Side-chain changes in a nanobody designed against a HicB family antitoxin

A phenylalanine set between two prolines stood out in the loop near the target's C-terminus. That target was a type II toxin-antitoxin system HicB family antitoxin from Pirellulaceae, possibly a single domain of it, and the binder was a nanobody of 119 residues.

Target sequence: MSYYVIIETDQGYTIAGVREGSNAETAAQEAGGVLIDDARYHTLEQALNVLSAMPSPFPSKAMG

Starting nanobody: EVQLVESGGGVVQPGGSLRLSCAASGSTVSGNILAWYRQAPGKQRELVALIASGDSTMSADSVKGRFTISRVNAKDTVYLQMNSLRPEDTALYYCYMLRRRGGRNYKYWGQGTLVTVSS

In silico complex, binder last:
Amino acid sequence: MSYYVIIETDQGYTIAGVREGSNAETAAQEAGGVLIDDARYHTLEQALNVLSAMPSPFPSKAMG
Amino acid sequence: EVQLVESGGGVVQPGGSLRLSCAASGSTVSGNILAWYRQAPGKQRELVALIASGDSTMSADSVKGRFTISRVNAKDTVYLQMNSLRPEDTALYYCYMLRRRGGRNYKYWGQGTLVTVSS
């Protein structure tokens, strides 16, 4: 992967990898989501660290 | 309480394979982010592989093409298939879960399982 992005899906925020020669919008589409901003993360670990610190955008799919 | 228990570590020769398992209890693995980290002696812990919702998987460049993360939701278990092992893969391997509940993210770590790659 050339870099990683954070996307919003119907399951909440997640990480998508962007392949060499591709772009962030294509990666988001392939992962079933939309970009939340223009940030690009150099490593998967950087992306996960950011994601883990973000509040969930869906305070619960209220399973109970 | 949520617990993650790794197993499957051991000693293997270079070029060999191992499959690590991480059994979750107190939470499902479905809908959460699961990952494997490793920590070699004298080094910082590093992320090696991640599986997100919808079973999208990603690996760190250092293990790309050699390690594959997967999960079986019905068993609440995550796996790391490690192929073409090298001495530099020697480390304590940790299972990690980022659990999404009630609008918050909760972080859970397993105890680790040791992988030694030595001739």

Every structure and binding effect described here came from computation, and only experiments could confirm them. Residues were numbered sequentially along each chain, without an antibody numbering scheme. All substitutions were made in the binder, in its three antigen-binding loops, CDR1 to CDR3. Each variant was compared with the parent, meaning the best design up to that point.

1. The first variant combined Ala35Gln in CDR1 with Leu50Phe in CDR2. The starting design could not be placed reliably on the target, so neither old residue had assignable contacts. The predicted effect was negative, and the starting design remained the parent. Both side chains had grown, but the variant also lacked a dependable placement, leaving no structural explanation.

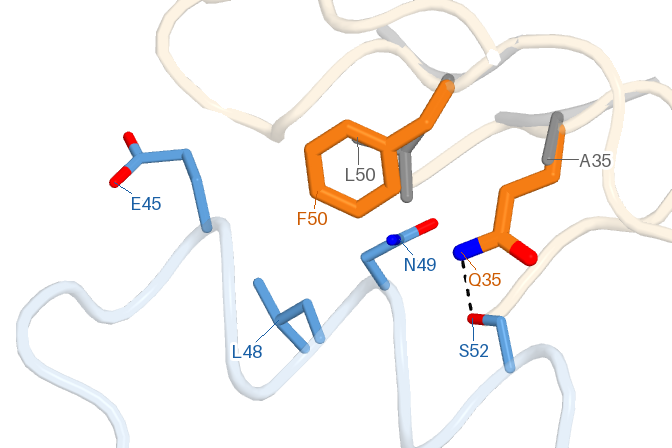
Leu50Phe and Ala35Gln near target Glu45, Leu48, Asn49 and Ser52, with the old binder laid onto the new pose, old side chains in gray, new ones in orange and target residues in blue. Only one of the repeated predictions is pictured each time, with dashes for its possible hydrogen bonds; the text counts only contacts that most of the models share.

2. Arg100Asn and Arg104Tyr replaced two CDR3 arginines, whose partners were likewise unknown, with uncharged residues. The predicted effect was neutral, so the pair was not kept. Removing these positive charges left the binder's position as uncertain as before.

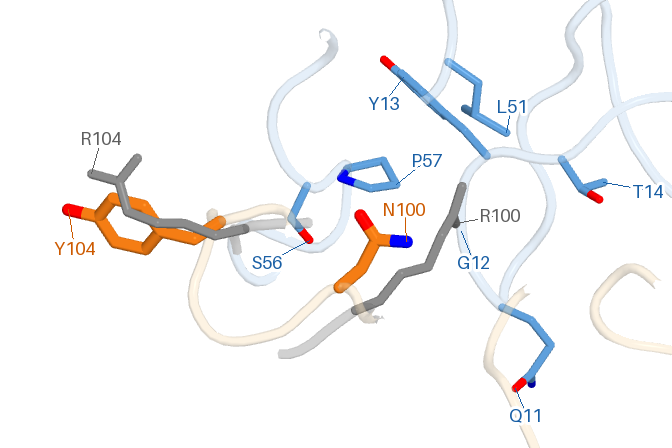
Arg100Asn and Arg104Tyr with target Gln11, Tyr13, Thr14, Leu51, Ser56 and Pro57.

3. Also in CDR3, Tyr96Gln and Gly103Val changed two residues with no defined contacts. Together they had a negative predicted effect and were dropped. No reliable arrangement of the complex emerged. Valine restricts a backbone much more than glycine does, which may have hindered the loop, but the loss of the aromatic ring could equally have been responsible.

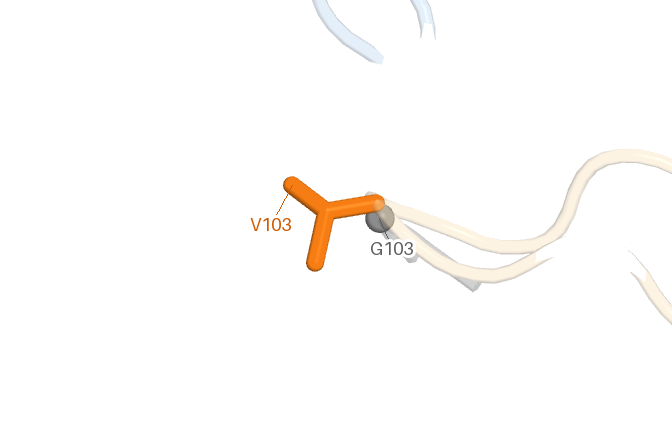
Gly103Val, with the old binder laid onto the new pose and no target residue near enough to draw.

4. Val29Ile in CDR1 came with Ala52Gln in CDR2, again at positions whose contacts could not be assigned. The predicted effect was strongly positive, and this variant became the parent. The binder now had a defined position, in which Gln52 lay against Thr14 and Ile15 of a target strand and formed a hydrogen bond to the Ile15 backbone. Binder Ile29 made no consistent contact with the target. Glutamine offers both reach and an amide that can pair with exposed backbone, whereas alanine offers neither. Gln52 was therefore the likelier contributor, although neither substitution was tested alone.

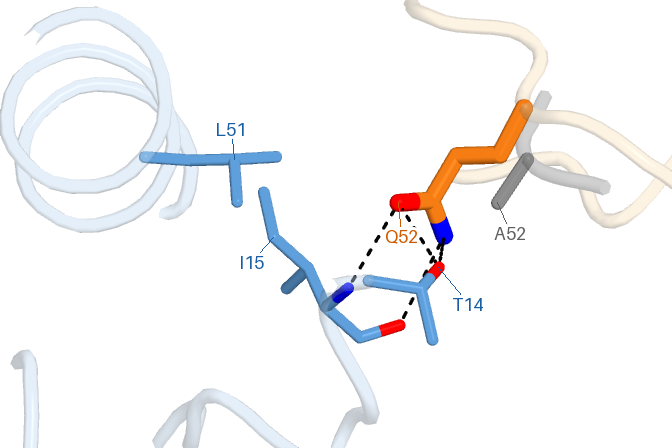
Ala52Gln with target Thr14, Ile15 and Leu51.

5. Leu98Tyr changed a CDR3 leucine that rested on Ser52 in the target helix. This had a strongly negative predicted effect, and the leucine stayed. With tyrosine there, the binder could no longer be positioned with confidence. The long, rigid ring may have needed more room than the helix surface allowed.

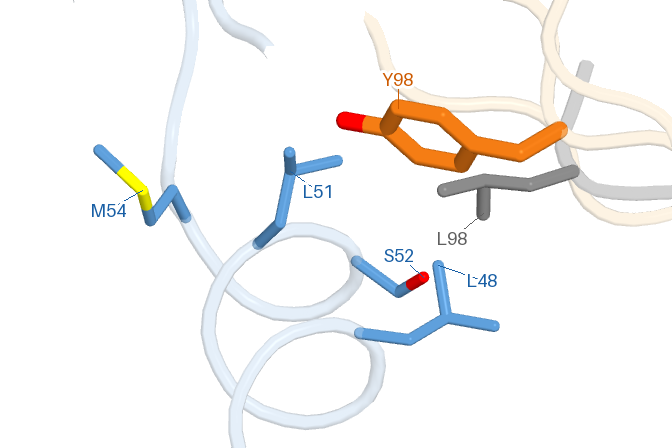
Leu98Tyr with target Leu48, Leu51, Ser52 and Met54.

6. In CDR2, Leu50Tyr replaced a side chain nestled against Leu44 and Leu48 of the target helix. The predicted effect was large and negative, leaving the parent unchanged. The variant had no reliable placement. Leucines four residues apart share one face of a helix, and this nonpolar patch probably accommodated another leucine more easily than a bulky ring tipped with a hydroxyl.

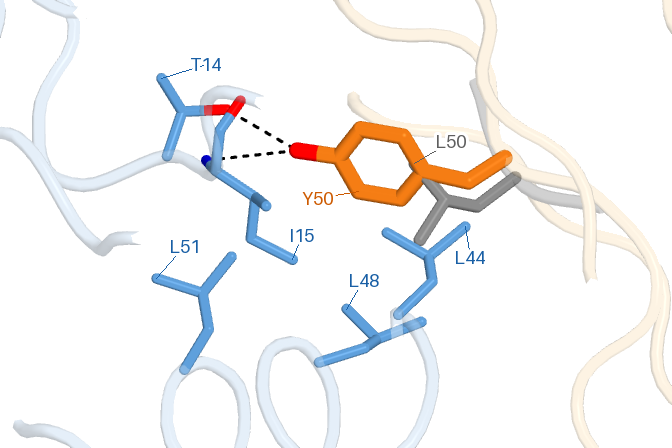
Leu50Tyr with target Thr14, Ile15, Leu44, Leu48 and Leu51.

7. Leu98Val shortened the binder side chain that lay on target Ser52. Its predicted effect was negative, and it was not carried forward. Valine still met Ser52, so the identity of the partner did not explain the decline. Being shorter and branched nearer the backbone, it may have filled the same space less snugly.

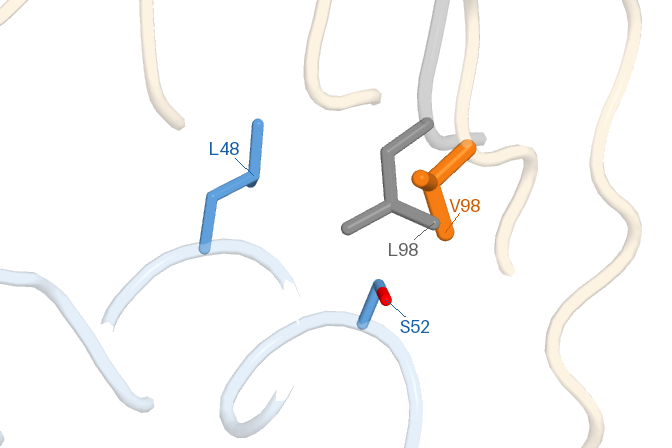
Leu98Val with target Leu48 and Ser52.

8. Met58Thr and Arg100Leu were made together. Binder Met58, in CDR2, had spread across target Tyr4, Ile15, Ala16 and Leu44, while binder Arg100 had donated a hydrogen bond to the backbone of target Tyr13. For this pair the predicted effect was strongly negative, and neither was retained. The complex lost its defined arrangement. Threonine may have been too short and polar for the largely hydrophobic patch, and a leucine side chain could not supply arginine's hydrogen bond, but the two costs could not be separated.

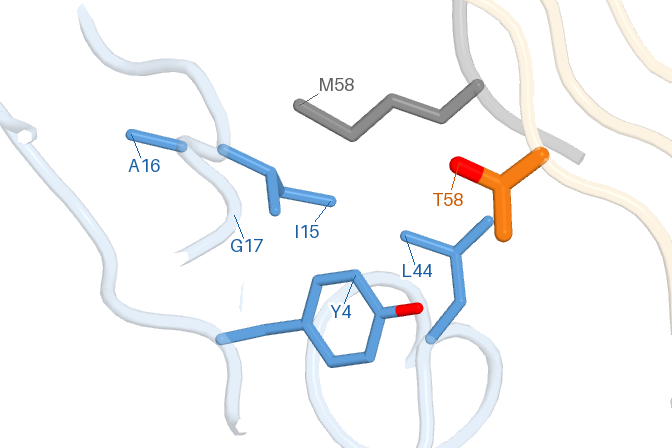
Met58Thr with target Tyr4, Ile15, Ala16, Gly17 and Leu44.

9. Leu50Trp put the largest side chain where the binder's leucine had met target Leu44 and Leu48. A strongly negative predicted effect followed, and the parent stood. No trustworthy contacts could be read from the variant. Because tryptophan is largely hydrophobic, the result suggested that size and shape mattered here, beyond any penalty from tyrosine's hydroxyl in variant 6.

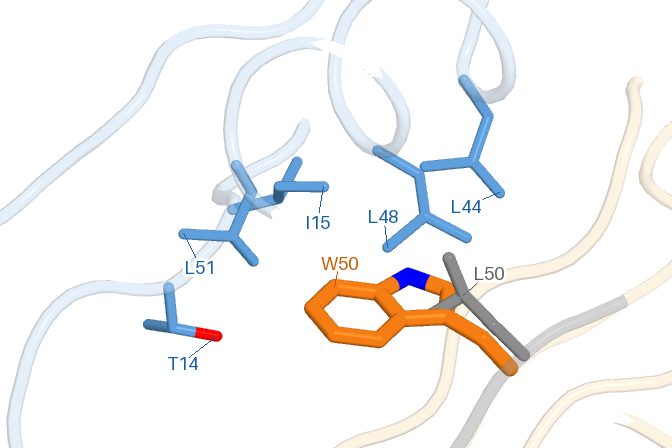
Leu50Trp with target Thr14, Ile15, Leu44, Leu48 and Leu51.

10. Leu50Phe, at that same contact with target Leu44 and Leu48, was paired with Arg104Tyr, at a CDR3 position that only grazed target Ser56. The predicted effect was strongly negative, and both were discarded. The binder's placement again became uncertain. A contribution from Tyr104 could not be excluded, but the result agreed with the other aromatic substitutions at binder position 50, all of which may have crowded the helix.

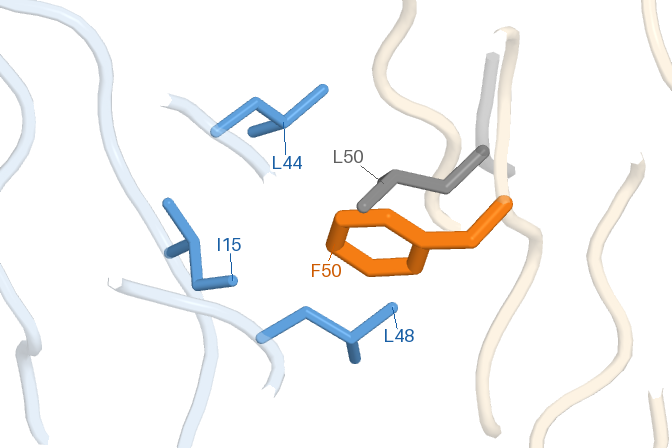
Leu50Phe with target Ile15, Leu44 and Leu48.

11. Ser53Ala and Met58Leu both fell in CDR2. The serine had just brushed target Gln11, and the methionine had covered target Tyr4, Ile15, Ala16 and Leu44. Here the predicted effect was positive, making this variant the parent. Ala53 settled against target Gln11, while Leu58 kept the methionine's partners except Ala16. Leucine may have preserved the hydrophobic packing with less flexibility to give up, and alanine may have sat closer without a hydroxyl to strip of water. The gain could be credited only to the pair.

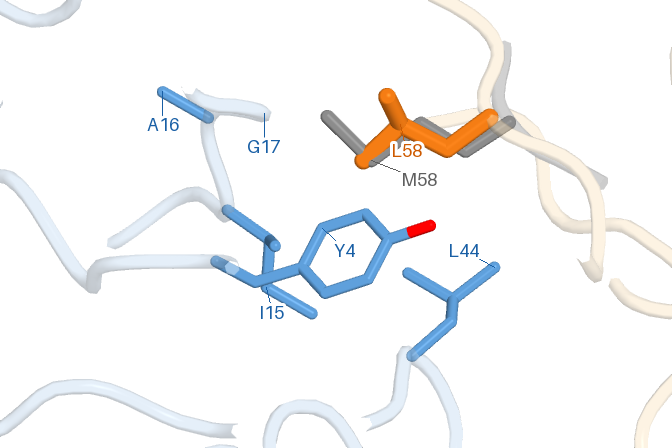
Met58Leu with target Tyr4, Ile15, Ala16, Gly17 and Leu44.

12. Leu98Tyr was repeated in the new parent, where the leucine still leaned on target Ser52. The predicted effect proved strongly negative, so Leu98 was kept. This time the contacts could be read: the tyrosine lay against target Leu51 and Ser52, and binder Lys107 also gained contact with Ser52. These additions did not explain the decline. The ring may have been accommodated only at the expense of the surrounding fit, since touching more of a target need not mean fitting it better.

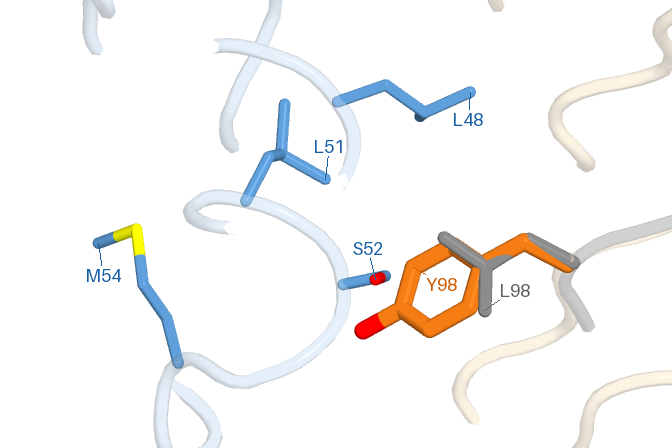
Leu98Tyr beside target Leu48, Leu51, Ser52 and Met54.

13. Gly102Tyr added a large side chain to a CDR3 residue whose backbone had been hydrogen-bonded to target Ser60. The predicted effect was essentially neutral, and the glycine remained. Tyrosine lacked that bond and only skimmed target Phe58, Pro59 and Ser60. Aromatic rings can stack well on phenylalanine and proline, but this one apparently found room without finding a close fit.

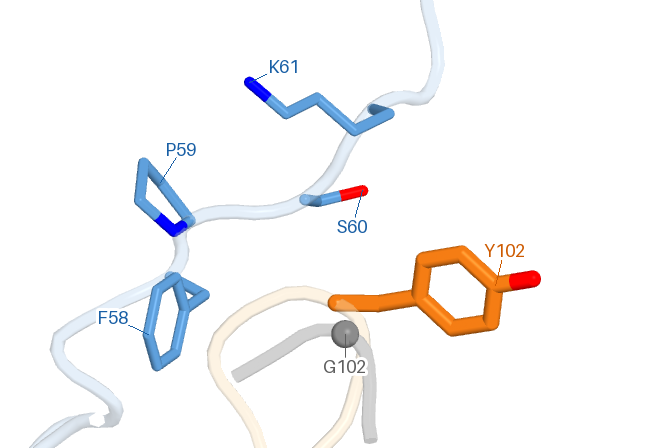
Gly102Tyr with target Phe58, Pro59, Ser60 and Lys61.

14. Arg100Ile and Lys107Gln removed two positive charges from CDR3. In this parent, the arginine made only glancing contact with target Tyr13, Leu51 and Ser56, as did the lysine with target Ser52. The prediction showed no appreciable change, and the parent was retained. Ile100 lightly touched target Ser56, and Gln107 lightly touched target Ser52. Neither charge seemed essential in this setting. That cast suspicion on Met58Thr in variant 8, although both the parent and the replacement at binder position 100 had differed there.

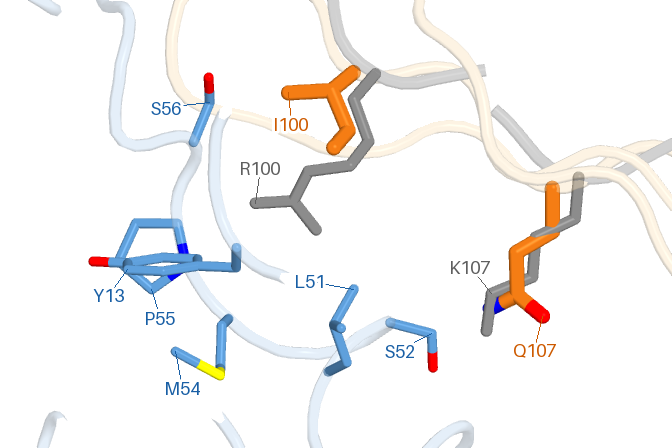
Arg100Ile and Lys107Gln with target Tyr13, Leu51, Ser52, Met54, Pro55 and Ser56.

15. Ser59Arg in CDR2 and Tyr96Asp in CDR3 introduced charges at the margins of the interface. The serine had been in faint contact with target Tyr4 and Leu44, and the tyrosine with target Leu48 and Ser52. Their joint predicted effect was negative, and they were set aside. Arg59 made the same marginal contacts as serine, while Asp96 had no stable target partner. Hydrogen bonds were also lost from binder Lys64 to target Tyr4 and from the binder Gly102 backbone to target Ser60. Either new charge may have been unwelcome near the helix's leucines and shifted the binder.

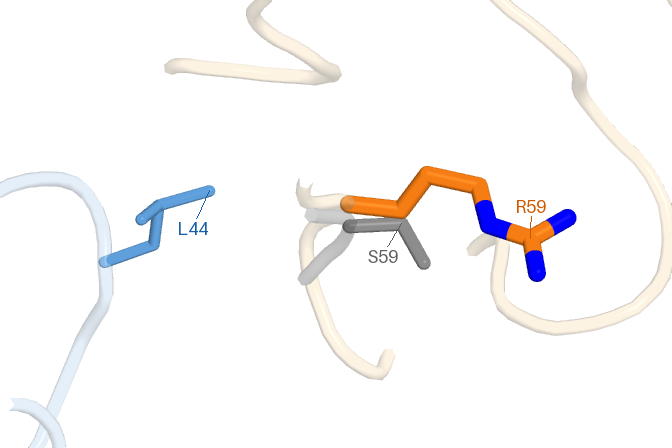
Ser59Arg with target Leu44.

16. Ile33Leu moved the branch point of a CDR1 side chain that only just reached target Leu48 and Leu51. The predicted effect was positive, and the variant took over as parent. Leu33 sat firmly against target Leu48. In CDR3, Arg100 came to rest on target Ser56, the Arg101 backbone formed a hydrogen bond to that serine, and Gly102 exchanged its bond to target Ser60 for a backbone-to-backbone bond with target Pro57. As the only substitution, Ile33Leu earned the credit, perhaps because a closer fit on the helix also let CDR3 settle along the target loop.

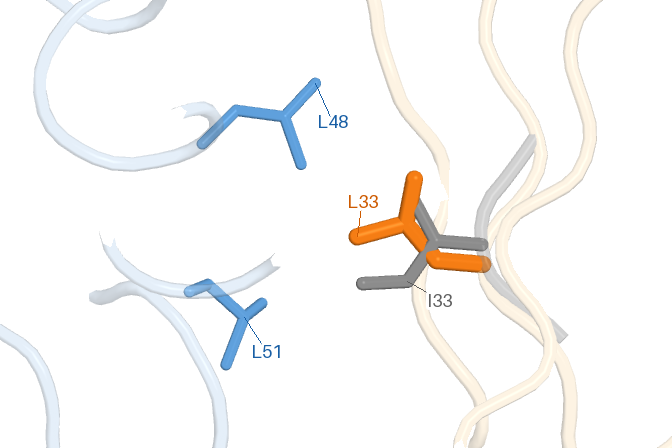
Ile33Leu with target Leu48 and Leu51.

17. Leu33Ile and Leu58Met restored two starting residues. Binder Leu33 had contacted target Leu48, and binder Leu58 had contacted target Tyr4, Ile15 and Leu44. The predicted effect came out negative, so both leucines stayed. Ile33 lay against target Leu51 instead, and Met58 regained target Ala16. Binder Arg100 left target Leu51 and bonded to the target Tyr13 backbone, binder Gly103 gained a backbone bond with target Ser56, and binder Lys64 lost its bond to target Tyr4. The leucines probably supported a better overall seating, though their separate shares were unresolved.

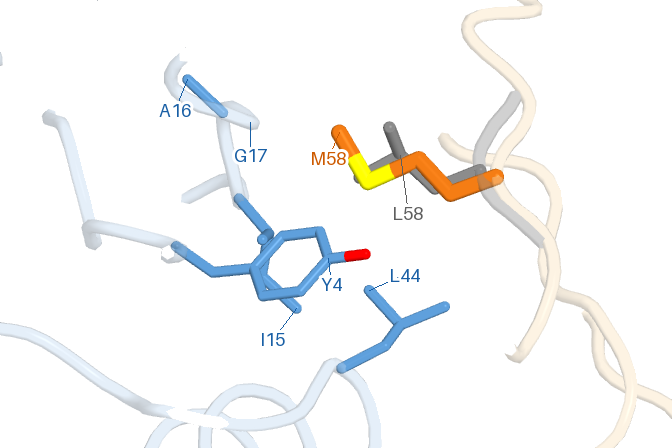
Leu58Met with target Tyr4, Ile15, Ala16, Gly17 and Leu44.

18. Asn32Arg and Leu33Ile changed neighbors in CDR1, the first without a consistent target contact and the second resting on target Leu48. Overall the predicted effect was neutral, and the parent was kept. Arg32 found no steady partner, and Ile33 merely grazed target Leu48 and Leu51. Binder Tyr37 lost its packing with target Leu48, as did binder Leu58 with target Tyr4, while the binder Gly103 backbone switched from target Pro57 to Ser56. The contacts did not explain why these losses carried no clear cost. Arg32 may have compensated indirectly, or leucine's advantage may have depended on its neighbors.

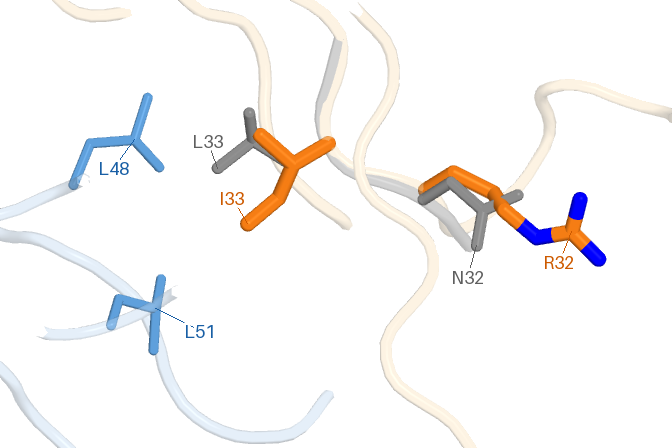
Leu33Ile and Asn32Arg with target Leu48 and Leu51.

The best design overall was variant 16, which carried Val29Ile, Ile33Leu, Ala52Gln, Ser53Ala and Met58Leu. Relative to the start, their combined predicted effect was strongly positive, and the interface was modelled with confidence.

Final nanobody: EVQLVESGGGVVQPGGSLRLSCAASGSTISGNLLAWYRQAPGKQRELVALIQAGDSTLSADSVKGRFTISRVNAKDTVYLQMNSLRPEDTALYYCYMLRRRGGRNYKYWGQGTLVTVSS

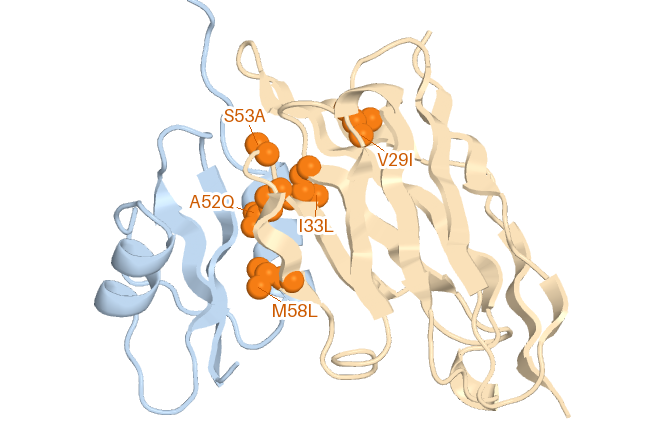
The whole final complex, with the target in pale blue, the binder in pale orange and the side chains that differ from the start as orange spheres.

The predictions favored medium-sized aliphatic side chains along the target helix. Binder Leu50 covered target Leu44 and Leu48, binder Leu98 met target Ser52, and binder Leu58 bridged target Leu44 and the strand residues Tyr4 and Ile15. Binder Leu33, on target Leu48, was preferred to isoleucine when changed alone. The binder's framework residues Tyr37 and Leu47 added helix packing, and its Lys64 bonded to target Tyr4, though none of these was varied.

Beside that hydrophobic center, the favored design reached the target's backbone with polar groups. Binder Gln52 bonded to target Ile15, and binder residues 100 to 105 formed hydrogen bonds along target Leu51 to Pro57. Much of this CDR3 contact used the binder's own backbone, which may explain why some side-chain changes there were tolerated. The predictions argued against aromatic rings at binder position 50, against tyrosine or valine at 98 and, less certainly because the substitutions were paired, against threonine at 58 and charges at 59 and 96. Above all, they favored closely fitting leucines on the target helix, together with a glutamine long enough to reach the neighboring strand.